The target is the tetrapyrrole biosynthesis glutamyl-tRNA reductase dimerisation domain-containing protein from the Cyanobacteriota/Melainabacteria group.

Target sequence: MAEEFNPVEEGRRIAHEYLSKRGWAREWRRTLSRQLYPEVQREEFEAKQRQCDQMEEEAEEVFSRNVERWRHDPSPQAKEVLHAIVDVMGKRLDLGFFAKRIVDRLKRELGPM

Starting minibinder: MSEEEKKIVKELKEEISGLLAQIPVLIFKYKLPPEFEEKAYELFVRALFSEDIDELREVVEEAKGLLEAAEEEVKRILQ

Backbone model:
Amino acid sequence: MAEEFNPVEEGRRIAHEYLSKRGWAREWRRTLSRQLYPEVQREEFEAKQRQCDQMEEEAEEVFSRNVERWRHDPSPQAKEVLHAIVDVMGKRLDLGFFAKRIVDRLKRELGPM
Amino acid sequence: MSEEEKKIVKELKEEISGLLAQIPVLIFKYKLPPEFEEKAYELFVRALFSEDIDELREVVEEAKGLLEAAEEEVKRILQ
Repeated sequence: MAEEFNPVEEGRRIAHEYLSKRGWAREWRRTLSRQLYPEVQREEFEAKQRQCDQMEEEAEEVFSRNVERWRHDPSPQAKEVLHAIVDVMGKRLDLGFFAKRIVDRLKRELGPM
Repeated sequence: MSEEEKKIVKELKEEISGLLAQIPVLIFKYKLPPEFEEKAYELFVRALFSEDIDELREVVEEAKGLLEAAEEEVKRILQ
């Protein structure tokens, strides 16, 4: 049973999960907004748009919950998780509204070290 | 990584993005099998987090192959 916890890998996992899910939803949203199809039923188009919206919302929610879990943990390992998140996401300009605010707060709370 | 390597990585990621952007269009318009989206997502994720030029060139070729396969499937649907 491998149970050794690696905080850097956990922080990267959290960041990568967010970026992958949101990125893919945005690719689909971009496709849908540029590709109007007269032969495509409106219901199918709108259903896919809702799926994209939901995927982005879930990515924001999961990211927020993961960050809050580690922010309330006083251990040095929790700081390593949060630093890894900032390391992956901190210079990105394409974050969603809530994720951007969370990352900016982490930068202030963790400092440059 | 050198500034030239960073530029090559950026250009490869842009090429991959352009190739992969065509696949959702075909999937949605022609209702392609779900395997096409699954493969496209895998390539998207690999490109998103890679900074390895050799890996990114491989992703470019895989993306081209996937697009070709998608276009062949469209031909079968339209015949």

All structures and binding outcomes here are computed predictions, not measurements.

## Round 1: F44L

Can you tell how predicted binding shifts, if at all, with F44L? It shifts sharply downward. F44, on the binder's second helix, lies against target G23, W24 and E27, and the leucine variant has no reliable pose. Glycine leaves room on a helix surface, which a flat ring probably covers better than leucine can. The starting design remains the baseline.

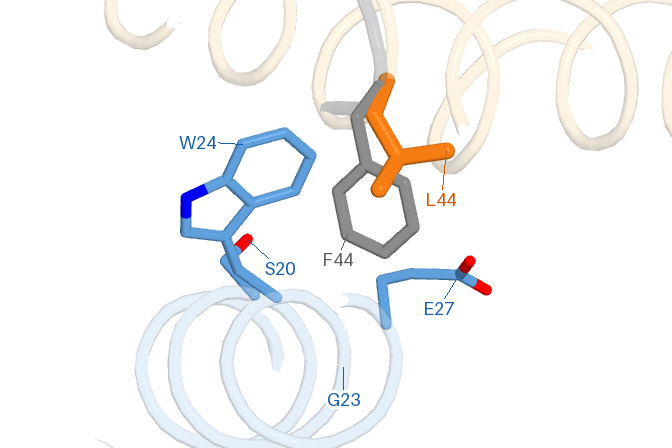
F44L overlaid on the baseline pose near target G23, W24 and E27, with the old side chain gray, the new one orange and target residues blue. Only one of the repeated predictions is pictured each time, with dashes for its possible hydrogen bonds; some don't hold up in repeat predictions, and the text doesn't count them.

## Round 2: P24M+E37L

True or false: P24M+E37L weakens predicted binding. True, and greatly. In the first helix, binder P24 rests on target W28 and T31. In the second, E37 hydrogen-bonds to target W24 and W28 and forms a salt bridge with K48. The variant cannot be placed confidently. Leucine can make none of those polar bonds, though either substitution could be responsible.

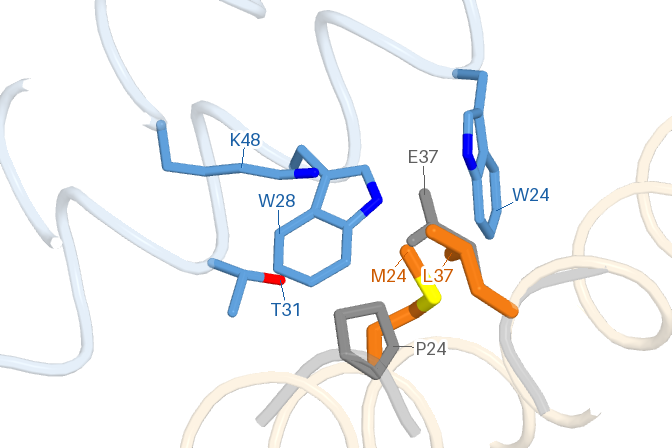
P24M+E37L overlaid on the baseline pose beside target W24, W28, T31 and K48.

## Round 3: F49D+E62L

What does F49D+E62L do to predicted binding? It weakens it severely, leaving no dependable pose. Binder F49 packs against target H16 and L19, while E62, on the third helix, has no lasting target contact. Putting a small acid against a leucine is the likelier problem, but the pair is not separated.

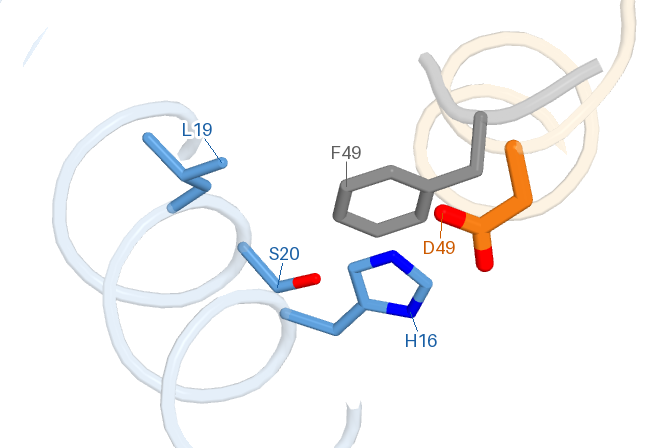
F49D overlaid on the baseline pose by target H16, L19 and S20.

## Round 4: P24M+F28E

Assume P24M+F28E is introduced. Is binding predicted to drop? Yes, steeply, and the pose becomes uncertain. Binder F28, one turn from P24, sits among target W28, L32, V40, E44 and F45. Glutamate would bring a charge into a mostly oily patch, close to another acid. That is a plausible cause, although P24M may contribute.

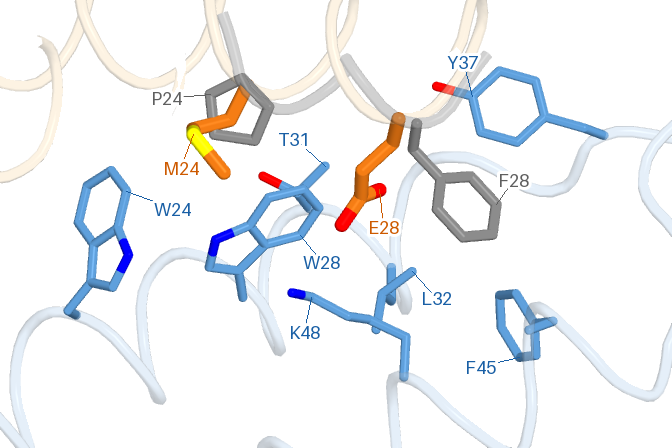
P24M+F28E overlaid on the baseline pose near target W28, T31, L32 and F45.

## Round 5: E37Y

How does predicted binding move, if at all, with E37Y? It moves far downward, with no trustworthy pose. This time binder position 37 changes alone. Tyrosine can hydrogen-bond, but it is bulky and neutral, so it probably cannot replace a carboxylate that engages both target tryptophans and K48.

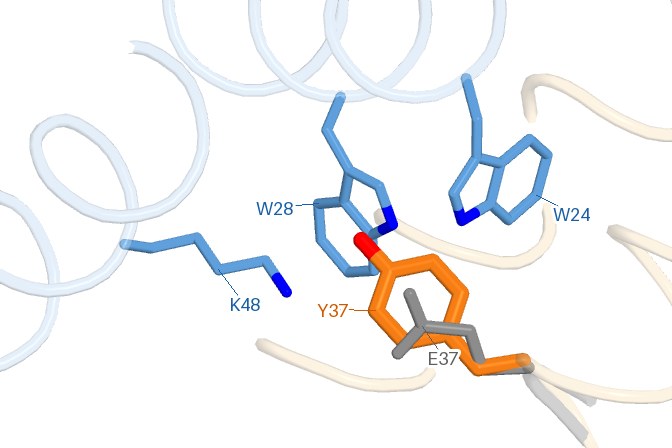
E37Y overlaid on the baseline pose beside target W24, W28 and K48.

## Round 6: S17Y

True or false: S17Y makes this a weaker binder in the model. True, it becomes weaker. S17, in the binder's first helix, has no consistent target contact, and the tyrosine variant yields no convincing pose. The contacts do not explain this loss.

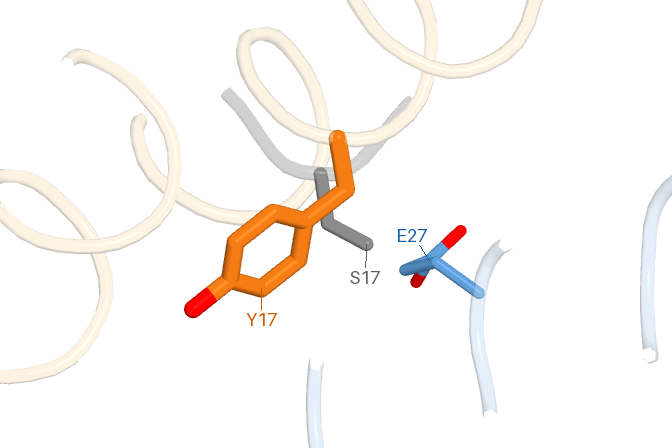
S17Y shown with target E27.

## Round 7: F28L

What is F28L predicted to do to binding? It strengthens it. Binder L28 keeps target L32 and V40 and picks up Q35, while giving up W28, E44 and F45 in this model. A smaller side chain that is still hydrophobic may settle into the patch more comfortably, so fit seems to matter more than reach. F28L joins the baseline.

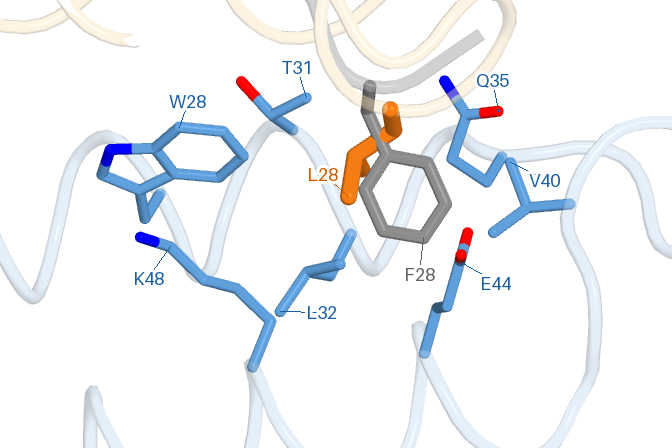
F28L among target W28, L32, Q35, V40 and E44.

## Round 8: L28Y

Suppose L28Y comes next. Is binding predicted to fall? Yes, a long way. Binder L28 nestles against target L32, Q35 and V40, whereas the tyrosine variant finds no secure pose. Phenylalanine was tolerated here, so a ring alone is unlikely to be the cause. The added hydroxyl may be too long or too polar for the site.

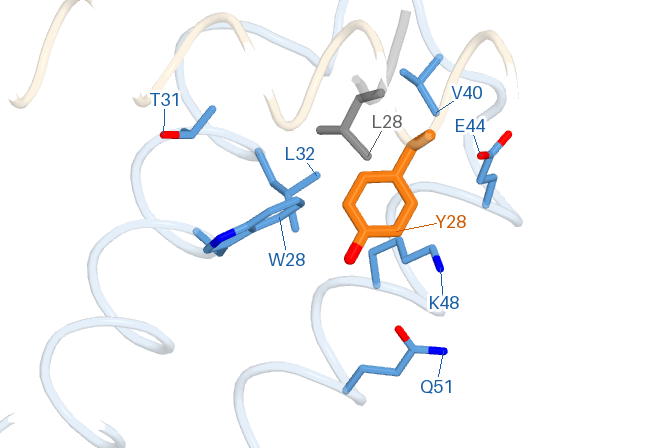
L28Y near target W28, L32, V40 and E44.

## Round 9: F49W

Can you say which way predicted binding shifts, if at all, with F49W? It shifts upward. Binder W49 preserves the packing on target H16 and L19 and adds a hydrogen bond to S20, although neighboring binder L48 loses touch with L19. Tryptophan offers a broad face plus a ring NH, which probably suits this partly polar surface. F49W is carried forward.

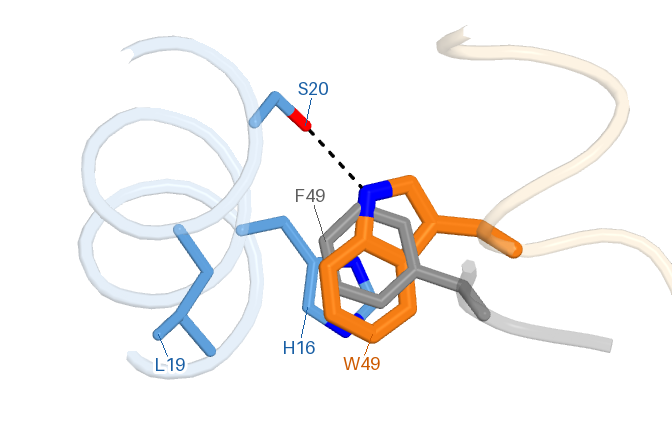
F49W beside target H16, L19 and S20.

## Round 10: F44H+W49Y

True or false: F44H+W49Y lowers predicted binding. True, by a wide margin. Binder H44 keeps target W24 and gains packing and a backbone hydrogen bond at S20, but leaves G23. Y49 retains only H16, losing L19 and its own bond to S20. Elsewhere, binder Y41 reaches target M55 and binder L48 regains L19. These gains apparently cannot compensate for two smaller rings, though neither substitution is tested alone.

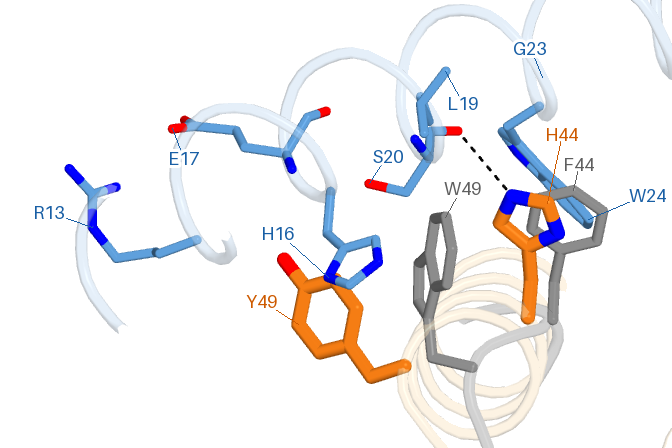
F44H+W49Y along target H16, L19, S20, G23 and W24.

## Round 11: K31N

What does K31N do to modeled binding? It weakens it greatly. K31, in the loop after the binder's first helix, lies against target E44 and forms a salt bridge with it. N31 makes no stable contact, presumably because asparagine has neither the length nor the positive charge.

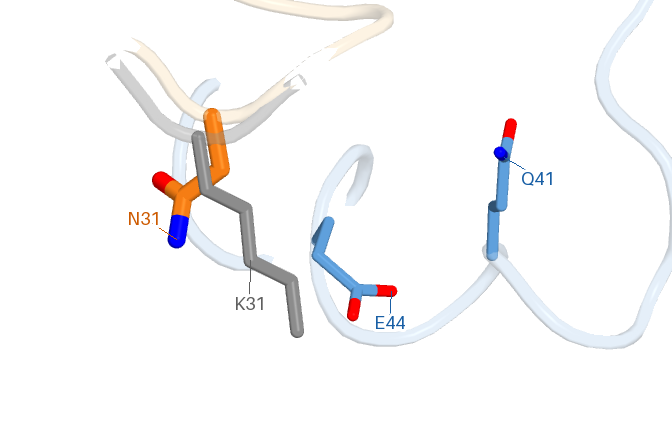
K31N near target Q41 and E44.

## Round 12: K31R+L48I

Assume K31R+L48I is introduced. Is binding expected to drop? Yes, it is predicted to decline. Binder R31 keeps the salt bridge to target E44 but not lysine's packing against it. In the second helix, L48 only grazes target S20, and I48 loses even that. Either change could account for the decline, so keeping the charge is not enough to protect this pair.

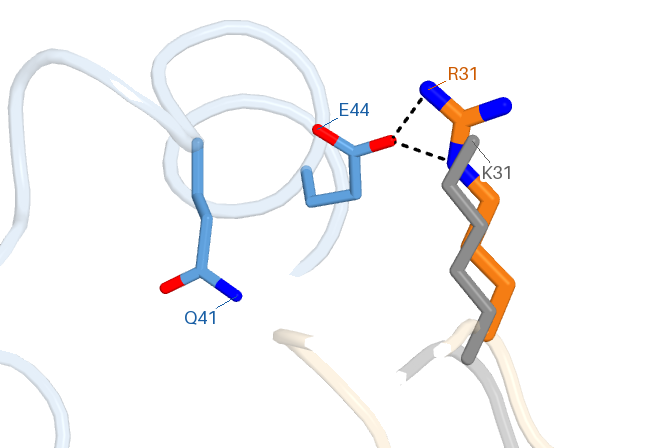
K31R near target Q41 and E44.

## Round 13: E37M

How does predicted binding shift, if at all, with E37M? It shifts far downward, and no reliable pose emerges. Methionine roughly matches glutamate in size, but cannot pair with target K48 and is a poor hydrogen-bond acceptor for W24 and W28. This suggests that binder position 37 depends on its acidic group.

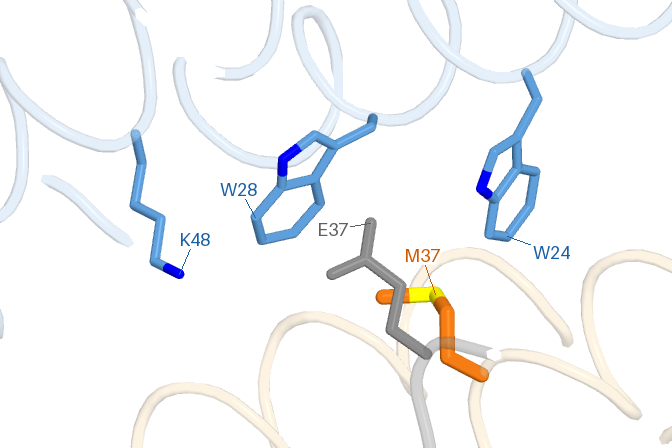
E37M overlaid on the baseline pose beside target W24, W28 and K48.

## Round 14: F44I

True or false: F44I weakens computed binding. True, and severely. Binder F44 covers target G23 and W24 in the baseline, and the isoleucine variant cannot be positioned with confidence. As with leucine, being hydrophobic seems insufficient without phenylalanine's flat face.

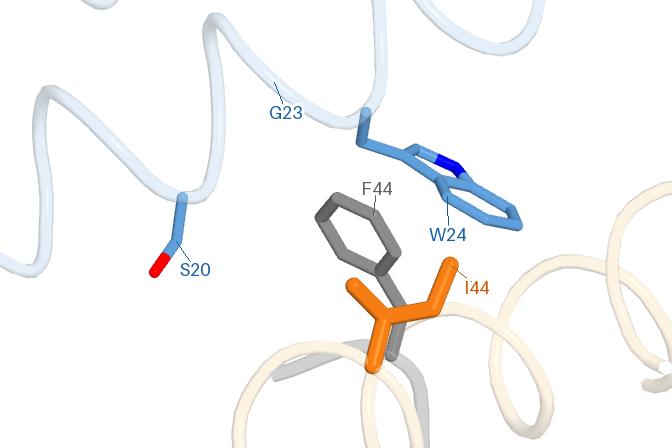
F44I overlaid on the baseline pose by target S20, G23 and W24.

## Round 15: Y41V

What does Y41V do to predicted binding? It weakens it heavily, leaving the pose unresolved. Y41, on the binder's second helix, leans on target S20 and W24. Valine is probably too short to span them, and its branching near the backbone is also less favorable in a helix.

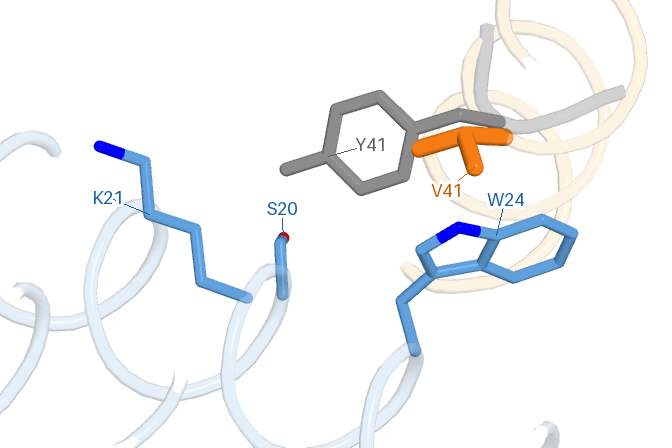
Y41V overlaid on the baseline pose by target S20, K21 and W24.

## Round 16: P24R+E37D

Suppose P24R+E37D is introduced. Is binding predicted to drop? No, it is predicted to rise. Binder R24 keeps proline's contacts with target W28 and T31, extends to W24 and E27, and adds a salt bridge to E27 and a hydrogen bond to T31. The shorter D37 stops packing on target W24 but retains both tryptophan hydrogen bonds and the K48 salt bridge. Binder Y41 also gains target K21.

Arginine plausibly adds a polar anchor while aspartate preserves the existing one, but their separate effects are unknown. Both enter the baseline.

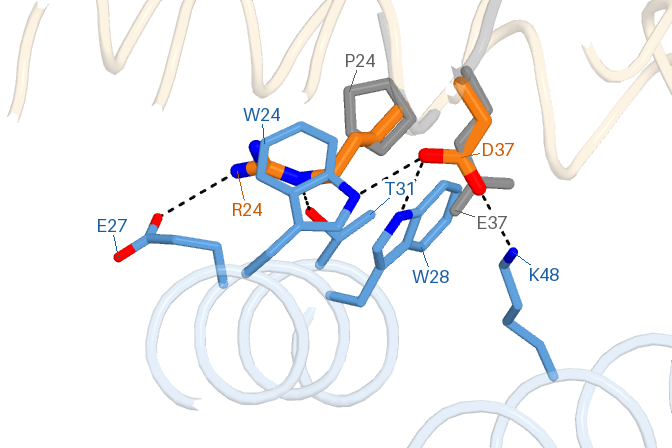
P24R+E37D among target W24, E27, W28, T31 and K48.

## Round 17: L28E+F44V

Can you tell how predicted binding responds to L28E+F44V? It falls sharply, with no dependable pose. In this baseline, binder L28 touches target W28, L32 and Q35, and F44 spans target S20, G23, W24 and E27. One substitution puts charge into a hydrophobic patch and the other removes a ring, so either could be enough.

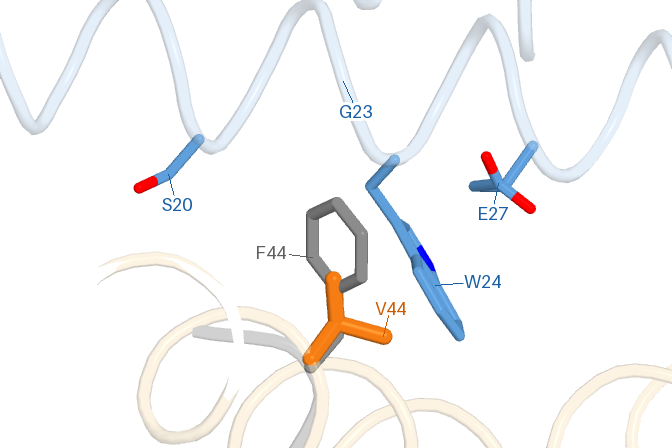
F44V overlaid on the baseline pose by target S20, G23, W24 and E27.

## Round 18: L20Y+V25Q

True or false: L20Y+V25Q reduces predicted binding. True, and by a lot. Both residues lie in the binder's first helix, where L20 only brushes target W24, and V25 lightly touches T31 and Q35. The variant has no credible pose. Larger side chains might crowd the interface edge, but such faint contacts do not settle the cause.

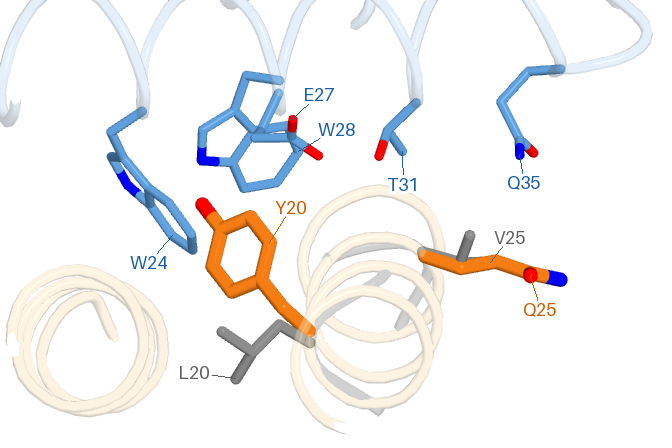
L20Y+V25Q overlaid on the baseline pose near target W24, E27, W28, T31 and Q35.

## What the predictions favor

The best design comes from round 16 and carries P24R+F28L+E37D+F49W. It has a confidently modeled interface and is predicted to bind far better than the starting design.

Final sequence: MSEEEKKIVKELKEEISGLLAQIRVLILKYKLPPEFDEKAYELFVRALWSEDIDELREVVEEAKGLLEAAEEEVKRILQ

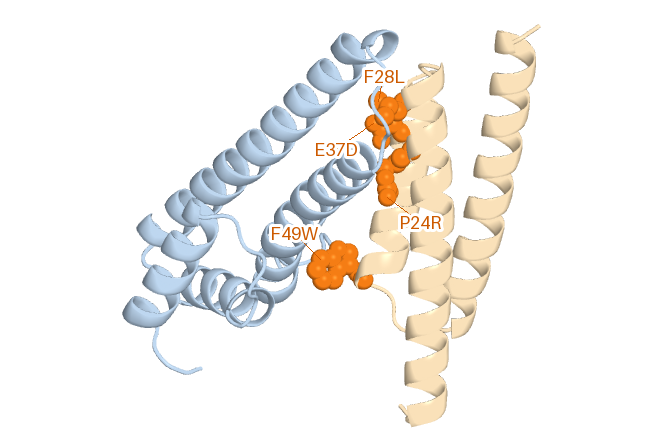
The whole final complex, with the target pale blue, the binder pale orange and side chains that differ from the start as orange spheres.

The predictions favor a binder that surrounds target W24 and W28, helped by binder I27 and A40. Along the second helix, they favor three aromatics: Y41 against target S20, K21 and W24, F44 over G23, and W49 on H16 and L19 with a hydrogen bond to S20. At binder position 28, compact, hydrophobic leucine does best beside target L32.

Three charged binder residues complete the interface: an acid at 37 for the two target tryptophans and K48, lysine at 31 for target E44, and arginine at 24 for target E27, the last tested only alongside E37D.

The predictions argue against neutral replacements at binder 37, aliphatic ones at 44, valine at 41, tyrosine at 28 and asparagine at 31. Acids at 28 or 49 and larger residues at 20 and 25 also look unfavorable, though they appear only in pairs. Even a position with no steady contact deserves care, as S17Y shows.